The binder covers a patch of the tRNA (N6-threonylcarbamoyladenosine(37)-N6)-methyltransferase TrmO from Bacteroidota where several strands and neighboring loops present aromatic, aliphatic and charged side chains. All structures and binding effects described here are inferred by computation, not observed in experiments.

Target sequence: MKLRYFFYFTFLFAMLNSIVYSQTMDSIVSYSPIGVFHTYYTSFTGAPRQGIQNPNTKGTIEIFDDYKEGLKYLSAFEYIIVLYHFNEVSGWDETIQPPGSDQSQEYGVFATRSPRRPNPIGFSIVKLEKIENGVLYVSGIDAFDNSPIIDIKPYLPSIDCIKSVQNNNAEVKFGHHDELFLNDSSFYR

Starting binder, an 87-residue helical miniprotein: MSEKTKKEAEEFKEELEKNAEKFAKDPEALKEFLKRLKEAVKEFIKTSPGEAIKEVKDDLDWALQPFMLKIRNNEELKEELREYIKN

Modelled complex:
């Protein structure tokens, strides 16, 4: 093989690997919504900070027709995990001072449940009252009306309920669990 | 909980179910229904204090959910329900 063809092949190989690496590093992971949250809450009214601590809150999750077969046997579970999009959030902060914290410390956004995060994914454990015609009737909700649903999983106590003295101490110090209802619009606009 | 209070609550639930199409098309009719419901709940509180009235309010709130779903694309009607829940 001539020396110049060797350099052309090695150069082309390096360029291809750089393109693949760049596309992998810049690639978007995207999800199609499987449904919609229907609640009383909007960005103008606010929502309960931790809906499960406020069981009076009620709403529905409408599952799109293409995904309704995925609900089979879900009603065996009293509590479910709902992953949804904070569609009223724009921008994010690398650090925040959580509401109810000691006010002298900023924490990295990933040490918080702030909606102002790089991917504004909501996580709620809700009580499932019933499923009817692809509609989940739920309570203990904290999502805004019209929030897109990304995914649903059953709550599994043997896996999801983990006791930790260290985590409990951090929660108290960071103030993540103290206020039943905070209406701070800076988190949602 | 008195049997009268439970019967009245069931009558409101039946009225909502029977008139869902009318309320979905007529904001004033919905507003009047919710006003009557709100006044009835105030009276239930006066005559049935404590945990018993919480159960009736909870049942009425669950009864509103199919209607909220029905009107999900109508912001004017949804605002009427938001005002009812707030108060």
């Amino acid at each position: 093989m001539k020396l110049r063809y060797f350099f052309y092949f090695t150069f082309l190989f390096a360029m291809l690997n750089s393109i693949v690496y760049s596309q992998t590093m810049d690639s978007i992971v995207s999800y199609s919504p499987i449904g919609v949250f229907h609640t009383y809450y909007t960005s103008f009214t606010g929502a309960p900070r931790q809906g499960i601590q406020n069981p009076n809150t009620k709403g529905t999750i409408e599952i799109f027709d293409d995904y309704k077969e995925g609900l089979k046997y879900l009603s065996a579970f009293e509590y479910i995990i709902v992953l949804y999009h904070f569609n009223e959030v724009s921008g994010w902060d690398e650090t925040i001072q959580p509401p109810g914290s000691d006010q002298s410390q900023e924490y990295g956004v990933f040490a918080t449940r702030s909606p102002r995060r790089p991917n504004p994914i909501g996580f709620s454990i809700v009580k499932l009252e019933k499923i009817e015609n692809g509609v989940l009737y739920v309570s203990g909700i904290d999502a805004f009306d019209n929030s897109p649903i990304i995914d649903i999983k059953p709550y599994l106590p043997s896996i999801d309920c983990i006791k930790s003295v260290q985590n409990n101490n951090a929660e108290v110090k960071f103030g993540h669990h103290d206020e039943l209802f905070l209406n701070d619009s800076s988190f949602y606009r | 909980m008195s049997e009268k209070t439970k019967k009245e609550a069931e009558e409101f639930k039946e009225e909502l179910e029977k008139n869902a199409e009318k309320f979905a098309k007529d904001p004033e009719a919905l507003k009047e229904f919710l006003k009557r419901l709100k006044e009835a709940v105030k009276e239930f509180i006066k005559t049935s204090p404590g945990e018993a009235i919480k159960e009736v309010k909870d049942d009425l709130d669950w009864a509103l959910q199919p209607f909220m779903l029905k009107i999900r694309n109508n912001e004017e009607l949804k605002e009427e329900l938001r005002e009812y829940i707030k108060n």

The binder's third helix lies across target His38, Tyr40, Lys58 and Tyr137, and its fourth faces target Tyr40 and Asp145. Mutations always refer to the binder. Each mutant is made from and compared with the incumbent, the best design so far.

The first mutant combines Q65R, P66D and I85V. Binder Gln65 hydrogen-bonds to target Tyr40 and lies against Lys58 and Tyr137, while binder Pro66 touches target Tyr137 and binder Ile85 touches target Tyr40. Predicted binding is weaker, and no reliable pose emerges. An arginine beside target Lys58 could be repelled, but the three mutations cannot be separated.

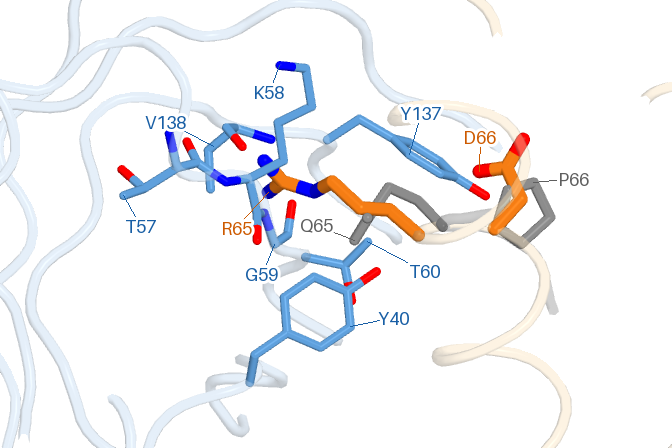
Q65R and P66D overlaid on the incumbent's pose near target Tyr40, Lys58 and Tyr137, with old side chains gray, new ones orange and target residues blue. Here and below, any dashes link polar atoms that lie close in one sampled model; some don't hold up in repeat predictions, and the text doesn't count them.

F44Y changes a second-helix residue with no lasting target contact, and Q65M replaces the glutamine bonded to target Tyr40. The modelled interface improves, making this the incumbent. Binder Met65 nestles among target Tyr40, Lys58, Gly59 and Tyr137, while binder Tyr44 stays off the interface. A flexible, nonpolar side chain plausibly suits these rings and the hydrocarbon stem of the lysine, although F44Y may contribute indirectly.

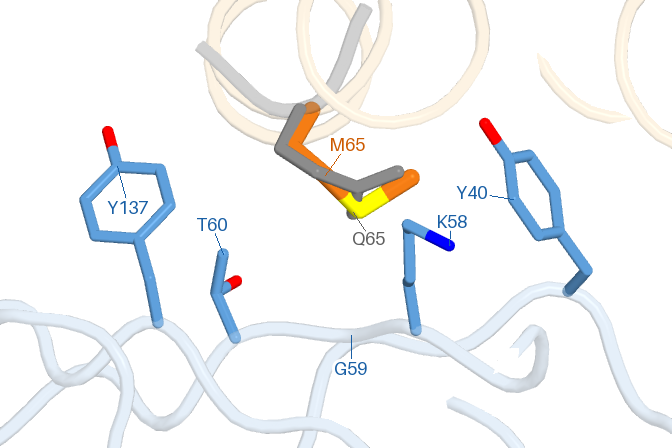
Q65M among target Tyr40, Lys58, Gly59 and Tyr137.

I45R, at a position that does not engage the target, is paired with I85V, which shortens the isoleucine resting on target Tyr40. The pair is disfavored by the calculation, and the binder's placement becomes uncertain. The arginine might disturb packing between the binder's own helices.

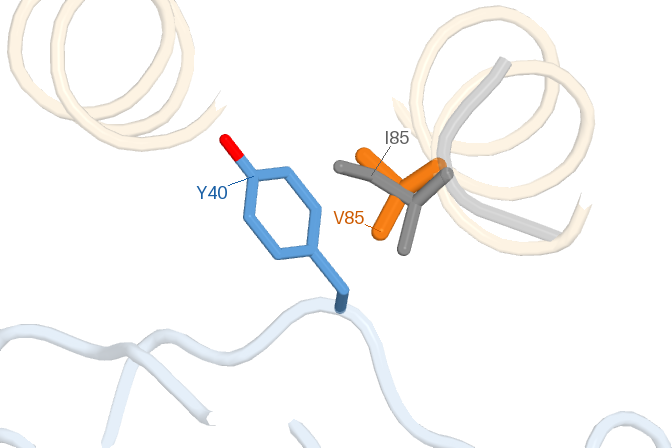
I85V beside target Tyr40.

L64Q alters a leucine that only grazes target Tyr40, and L69W one seated against target His38 and Val135. The predicted effect is strongly negative. No dependable complex is obtained; tryptophan may be too bulky here, and glutamine may remove hydrophobic support within the binder.

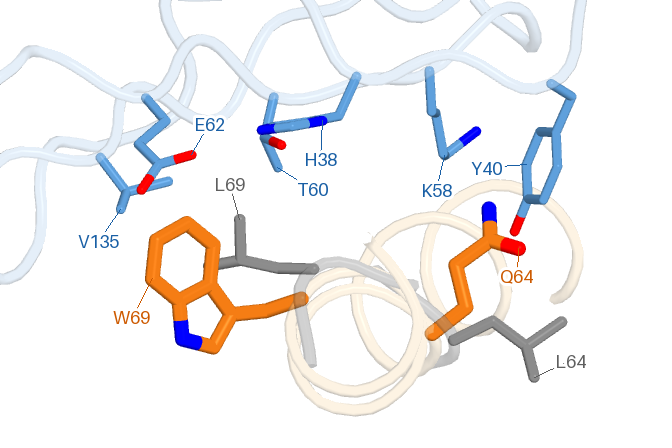
L69W and L64Q superimposed on the incumbent's pose near target His38, Tyr40 and Val135.

D58E lengthens the binder aspartate that forms a salt bridge with target Lys58, and I85V again trims a contact with target Tyr40. This mutant is predicted to impair binding and has no well-defined pose. Charge is conserved, so side-chain length may matter at either position.

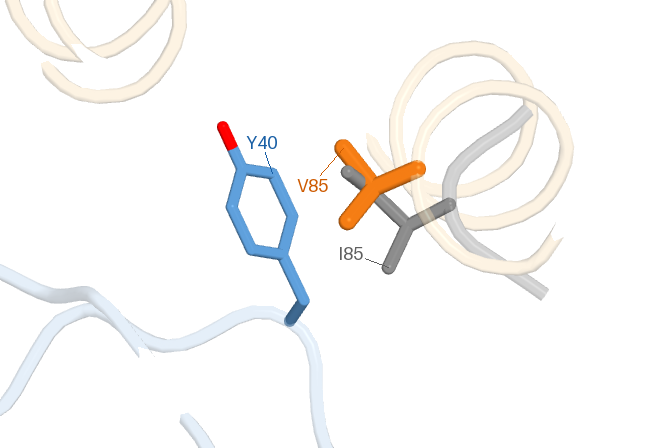
I85V next to target Tyr40.

M65Y replaces the methionine between target Tyr40 and Lys58, while L69K replaces the leucine on target His38 and Val135. The modelled interface deteriorates sharply. The binder cannot be placed reliably, perhaps because a rigid ring fits poorly at one site or a charge is costly to bury at the other.

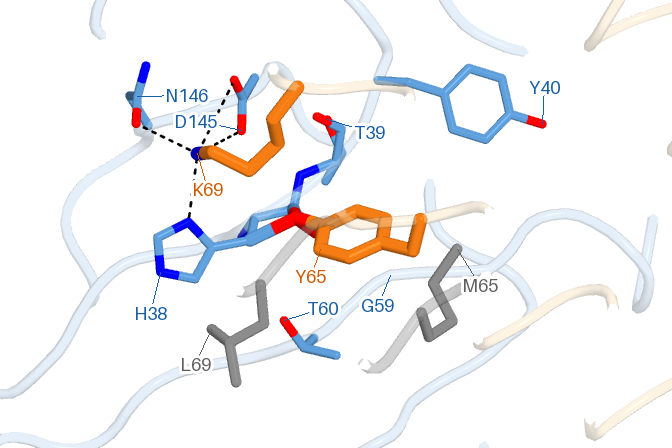
M65Y and L69K near target His38, Tyr40, Gly59 and Thr60.

Binder Arg72, in the loop after the third helix, touches target His38 and pairs with target Glu62. R72L changes it alongside I85G, at the isoleucine on target Tyr40. Predicted binding is much weaker, with no trustworthy pose. Leucine cannot form the salt bridge, and glycine offers no side chain and tends to destabilize helices, so either could be responsible.

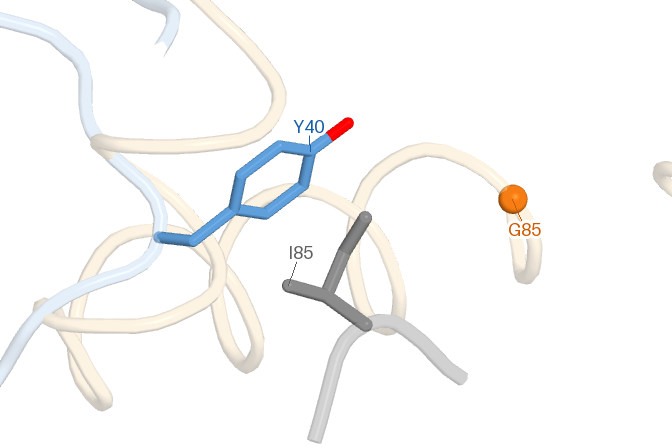
I85G laid onto the incumbent's pose beside target Tyr40.

K78E reverses the charge of a lysine paired with target Asp145, and L81D replaces a leucine lying on target Tyr40. The calculation strongly disfavors the combination and finds no convincing complex. Both mutations bring negative charge toward an acidic, aromatic patch, which probably costs electrostatic attraction and nonpolar packing.

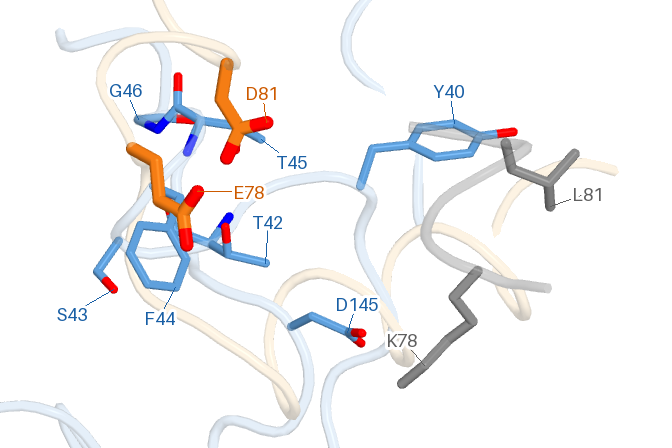
K78E and L81D overlaid on the incumbent's pose near target Tyr40 and Asp145.

R72P removes the arginine that meets target His38 and Glu62, while E75D shortens a glutamate close to the like-charged target Asp145. The predicted effect is large and negative, and the pose is unresolved. As with R72L, loss of the salt bridge is a plausible cause, and proline may also distort the loop.

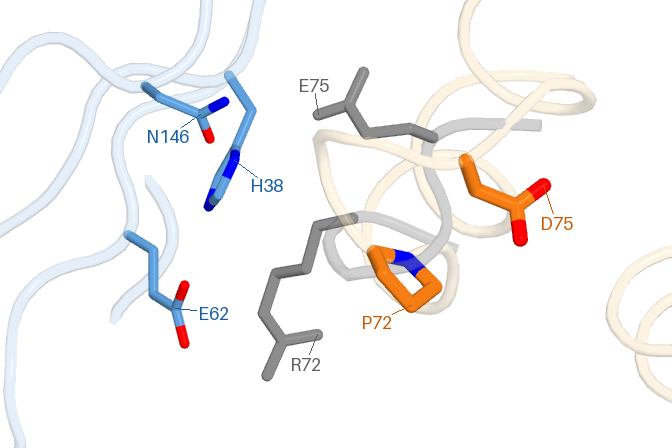
R72P and E75D superimposed on the incumbent's pose near target His38, Glu62 and Asn146.

P66D, at the proline touching target Tyr137, is next combined with K86L, at a lysine with no persistent target contact. Predicted binding is stronger, and both are carried forward. Binder Asp66 hydrogen-bonds to target Tyr137, and binder Leu86 reaches target Tyr41 and Thr45. Binder Met65 trades its contact with target Tyr137 for Thr60 and gains a backbone hydrogen bond with target Tyr40, while binder Trp62 leaves target Ser139. The added polar bonds and wider nonpolar surface may both help.

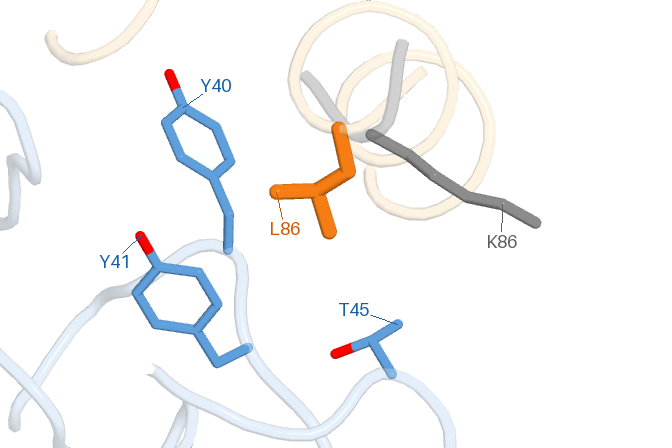
K86L with target Tyr40, Tyr41 and Thr45.

A9M changes a first-helix residue outside the interface, while M68F and I85V change residues that both lean on target Tyr40. The trio is favored by the calculation and becomes the incumbent. Binder Phe68 spans target His38, Thr39, Tyr40 and Asp145, binder Val85 keeps its contact, and binder Leu86 now also meets target Tyr40. The broad phenyl ring is a likely contributor. Valine is evidently tolerated here, so the earlier losses with I85V may reflect its partner mutations.

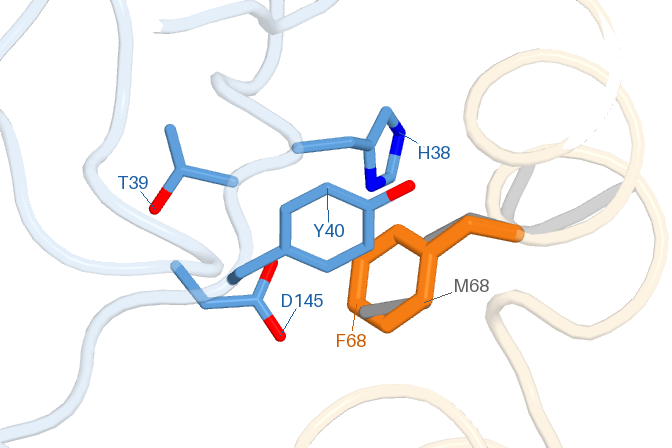
M68F against target His38, Thr39, Tyr40 and Asp145.

W62F shrinks the tryptophan covering target Lys58, Glu129, Tyr137 and Val138. It comes with E75M, near target Asp145, and L86N, at the leucine on target Tyr40, Tyr41 and Thr45. The modelled interface deteriorates markedly. Binder Phe62 no longer reaches target Val138, binder Asn86 merely brushes the leucine's partners, and binder Arg82 loses target Thr45. The lost packing seems to outweigh any relief from removing the charge of binder Glu75.

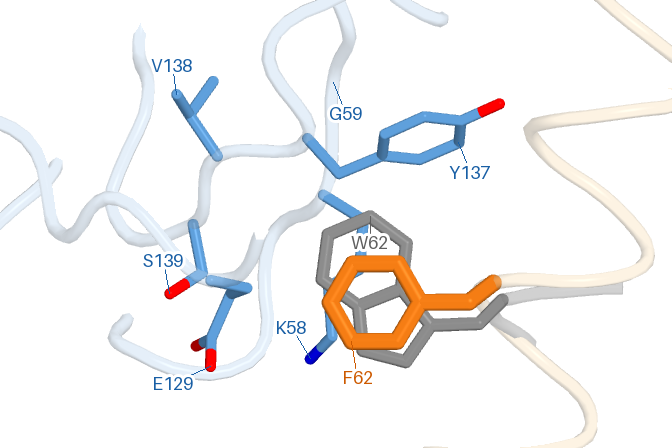
W62F near target Lys58, Glu129, Tyr137 and Val138.

V41K and K54E alter two residues that do not consistently touch the target. Predicted binding is essentially unchanged, and the incumbent stays. Neither new side chain engages the target, which fits the neutral result.

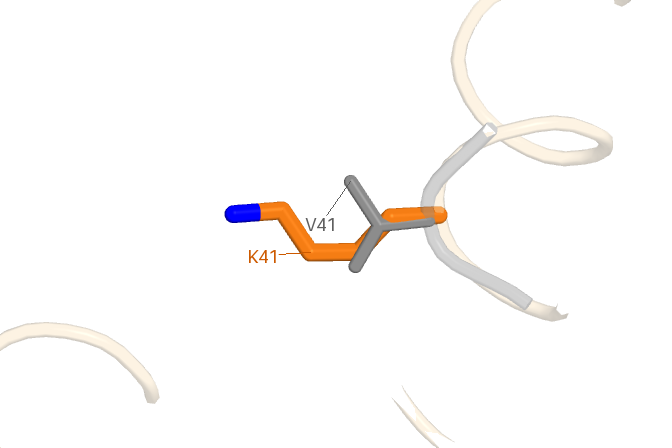
V41K, with no target residue close enough to be drawn.

A40I is then paired with V41K, both at second-helix positions without stable target contacts. The pair is predicted to improve binding and is retained. The contacts do not explain this: neither residue gains a steady partner, and binder Phe68 loses target His38. Since V41K was part of a neutral mutant, the isoleucine may be acting through the binder's fold.

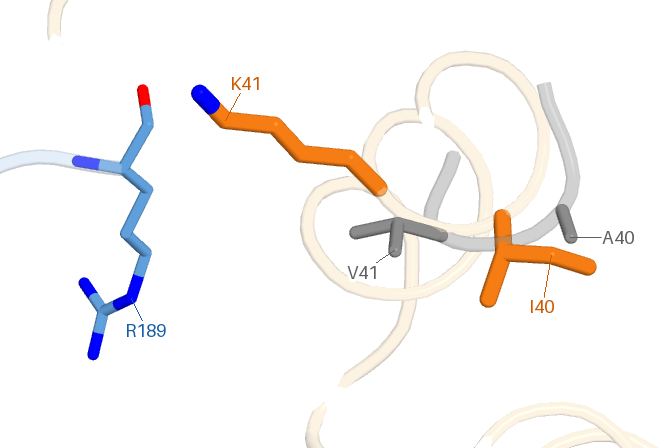
V41K and A40I, with target Arg189 nearby.

D58R reverses the charge facing target Lys58. R82Q accompanies it, replacing an arginine that pairs with target Asp145, hydrogen-bonds to the backbone of target Tyr40, and lies along that residue, Thr42 and Thr45. The predicted effect is negative. Binder Arg58 scarcely reaches target Lys58, and binder Gln82 keeps only its packing on target Tyr40. The lost salt bridges probably dominate, even though binder Glu75 no longer sits close to target Asp145.

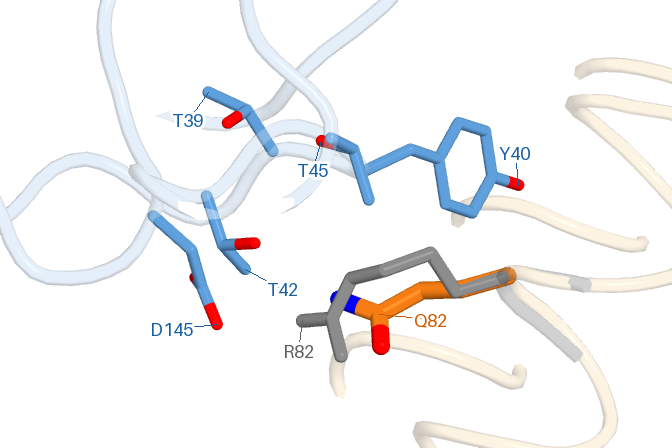
R82Q near target Tyr40, Thr42, Thr45 and Asp145.

M65L changes the methionine on target Tyr40, Lys58, Gly59 and Thr60, and L69I the leucine on target His38 and Val135. Predicted binding is far weaker. Binder Leu65 lacks the backbone hydrogen bond and the contact with target Thr60, and binder Ile69 loses target His38, which binder Phe68 touches again. Both replacements are hydrophobic, suggesting that shape and reach matter as well.

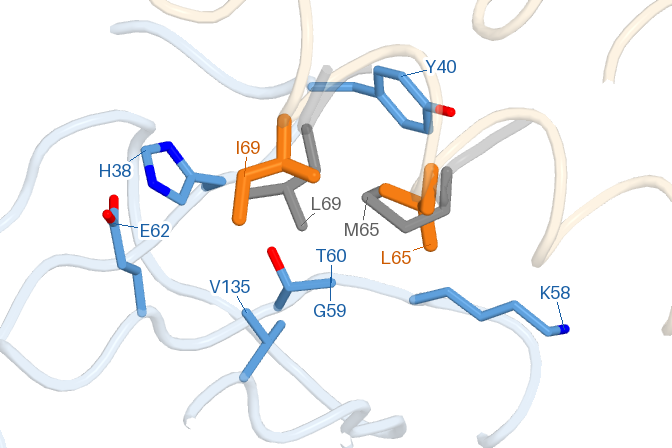
M65L and L69I among target His38, Tyr40, Lys58, Thr60 and Val135.

D58N and D61N neutralize two aspartates that contact target Lys58, and D66E extends the one bonded to target Tyr137. The calculation disfavors this mutant. All three positions keep their partners, but the salt bridge becomes a hydrogen bond. Less negative charge around target Lys58 is a likely cause, though the longer glutamate may share responsibility.

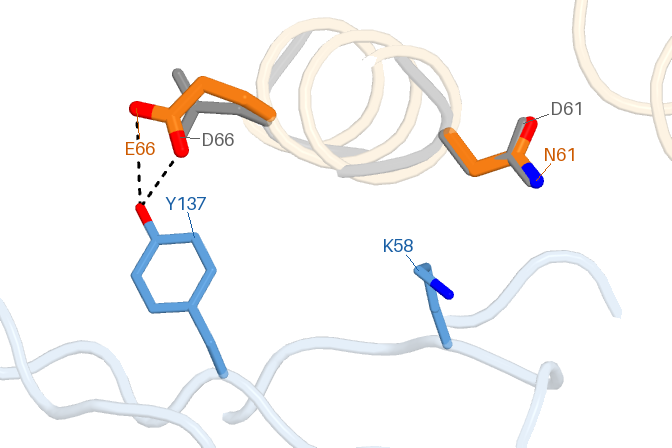
D61N and D66E with target Lys58 and Tyr137.

K41Q, away from the interface, is combined with M65E, at the methionine reaching from target Tyr40 to Thr60. The modelled interface deteriorates. Binder Glu65 hydrogen-bonds to target Tyr40 and touches Lys58 without forming a salt bridge, and it misses Gly59 and Thr60. A partly buried carboxylate probably compensates poorly for the methionine's packing.

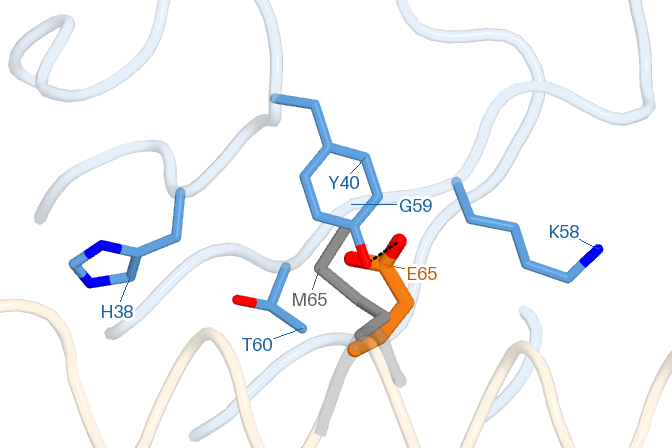
M65E near target Tyr40, Lys58, Gly59 and Thr60.

The best design overall carries A9M, A40I, V41K, F44Y, Q65M, P66D, M68F, I85V and K86L. Its predicted binding is much stronger than that of the starting binder, and its interface is modelled with confidence.

Final binder: MSEKTKKEMEEFKEELEKNAEKFAKDPEALKEFLKRLKEIKKEYIKTSPGEAIKEVKDDLDWALMDFFLKIRNNEELKEELREYVLN

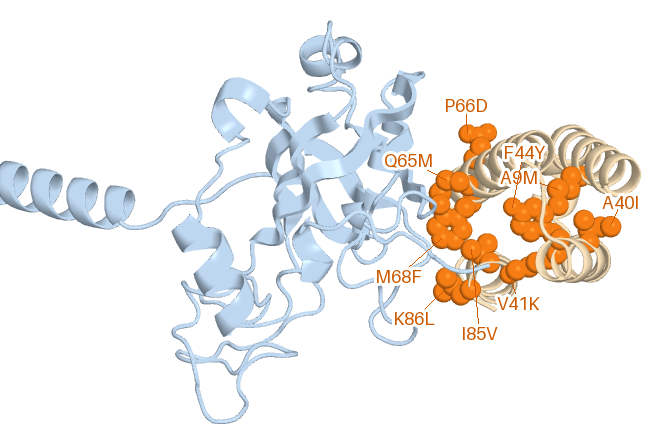
The whole final complex, with the target pale blue, the binder pale orange and side chains that differ from the start shown as orange spheres.

The predictions favor a binder that surrounds target Tyr40 with nonpolar side chains: Met65, Phe68, Leu81, Val85 and Leu86. They also favor binder Trp62 over target Tyr137 and Val138, and binder Leu69 against target His38 and Val135. Around this core, the preferred polar groups complement the target: binder Asp58 and Asp61 at Lys58, binder Asp66 at Tyr137, binder Arg72 at Glu62, and binder Lys78 and Arg82 at Asp145. Because mutations were always made in combination, each individual preference remains an inference. The calculations argue against neutralizing or reversing the salt bridges, putting charged or polar groups in the nonpolar core, shrinking binder Trp62, or reshaping binder Met65 and Leu69, even with similar hydrophobic residues.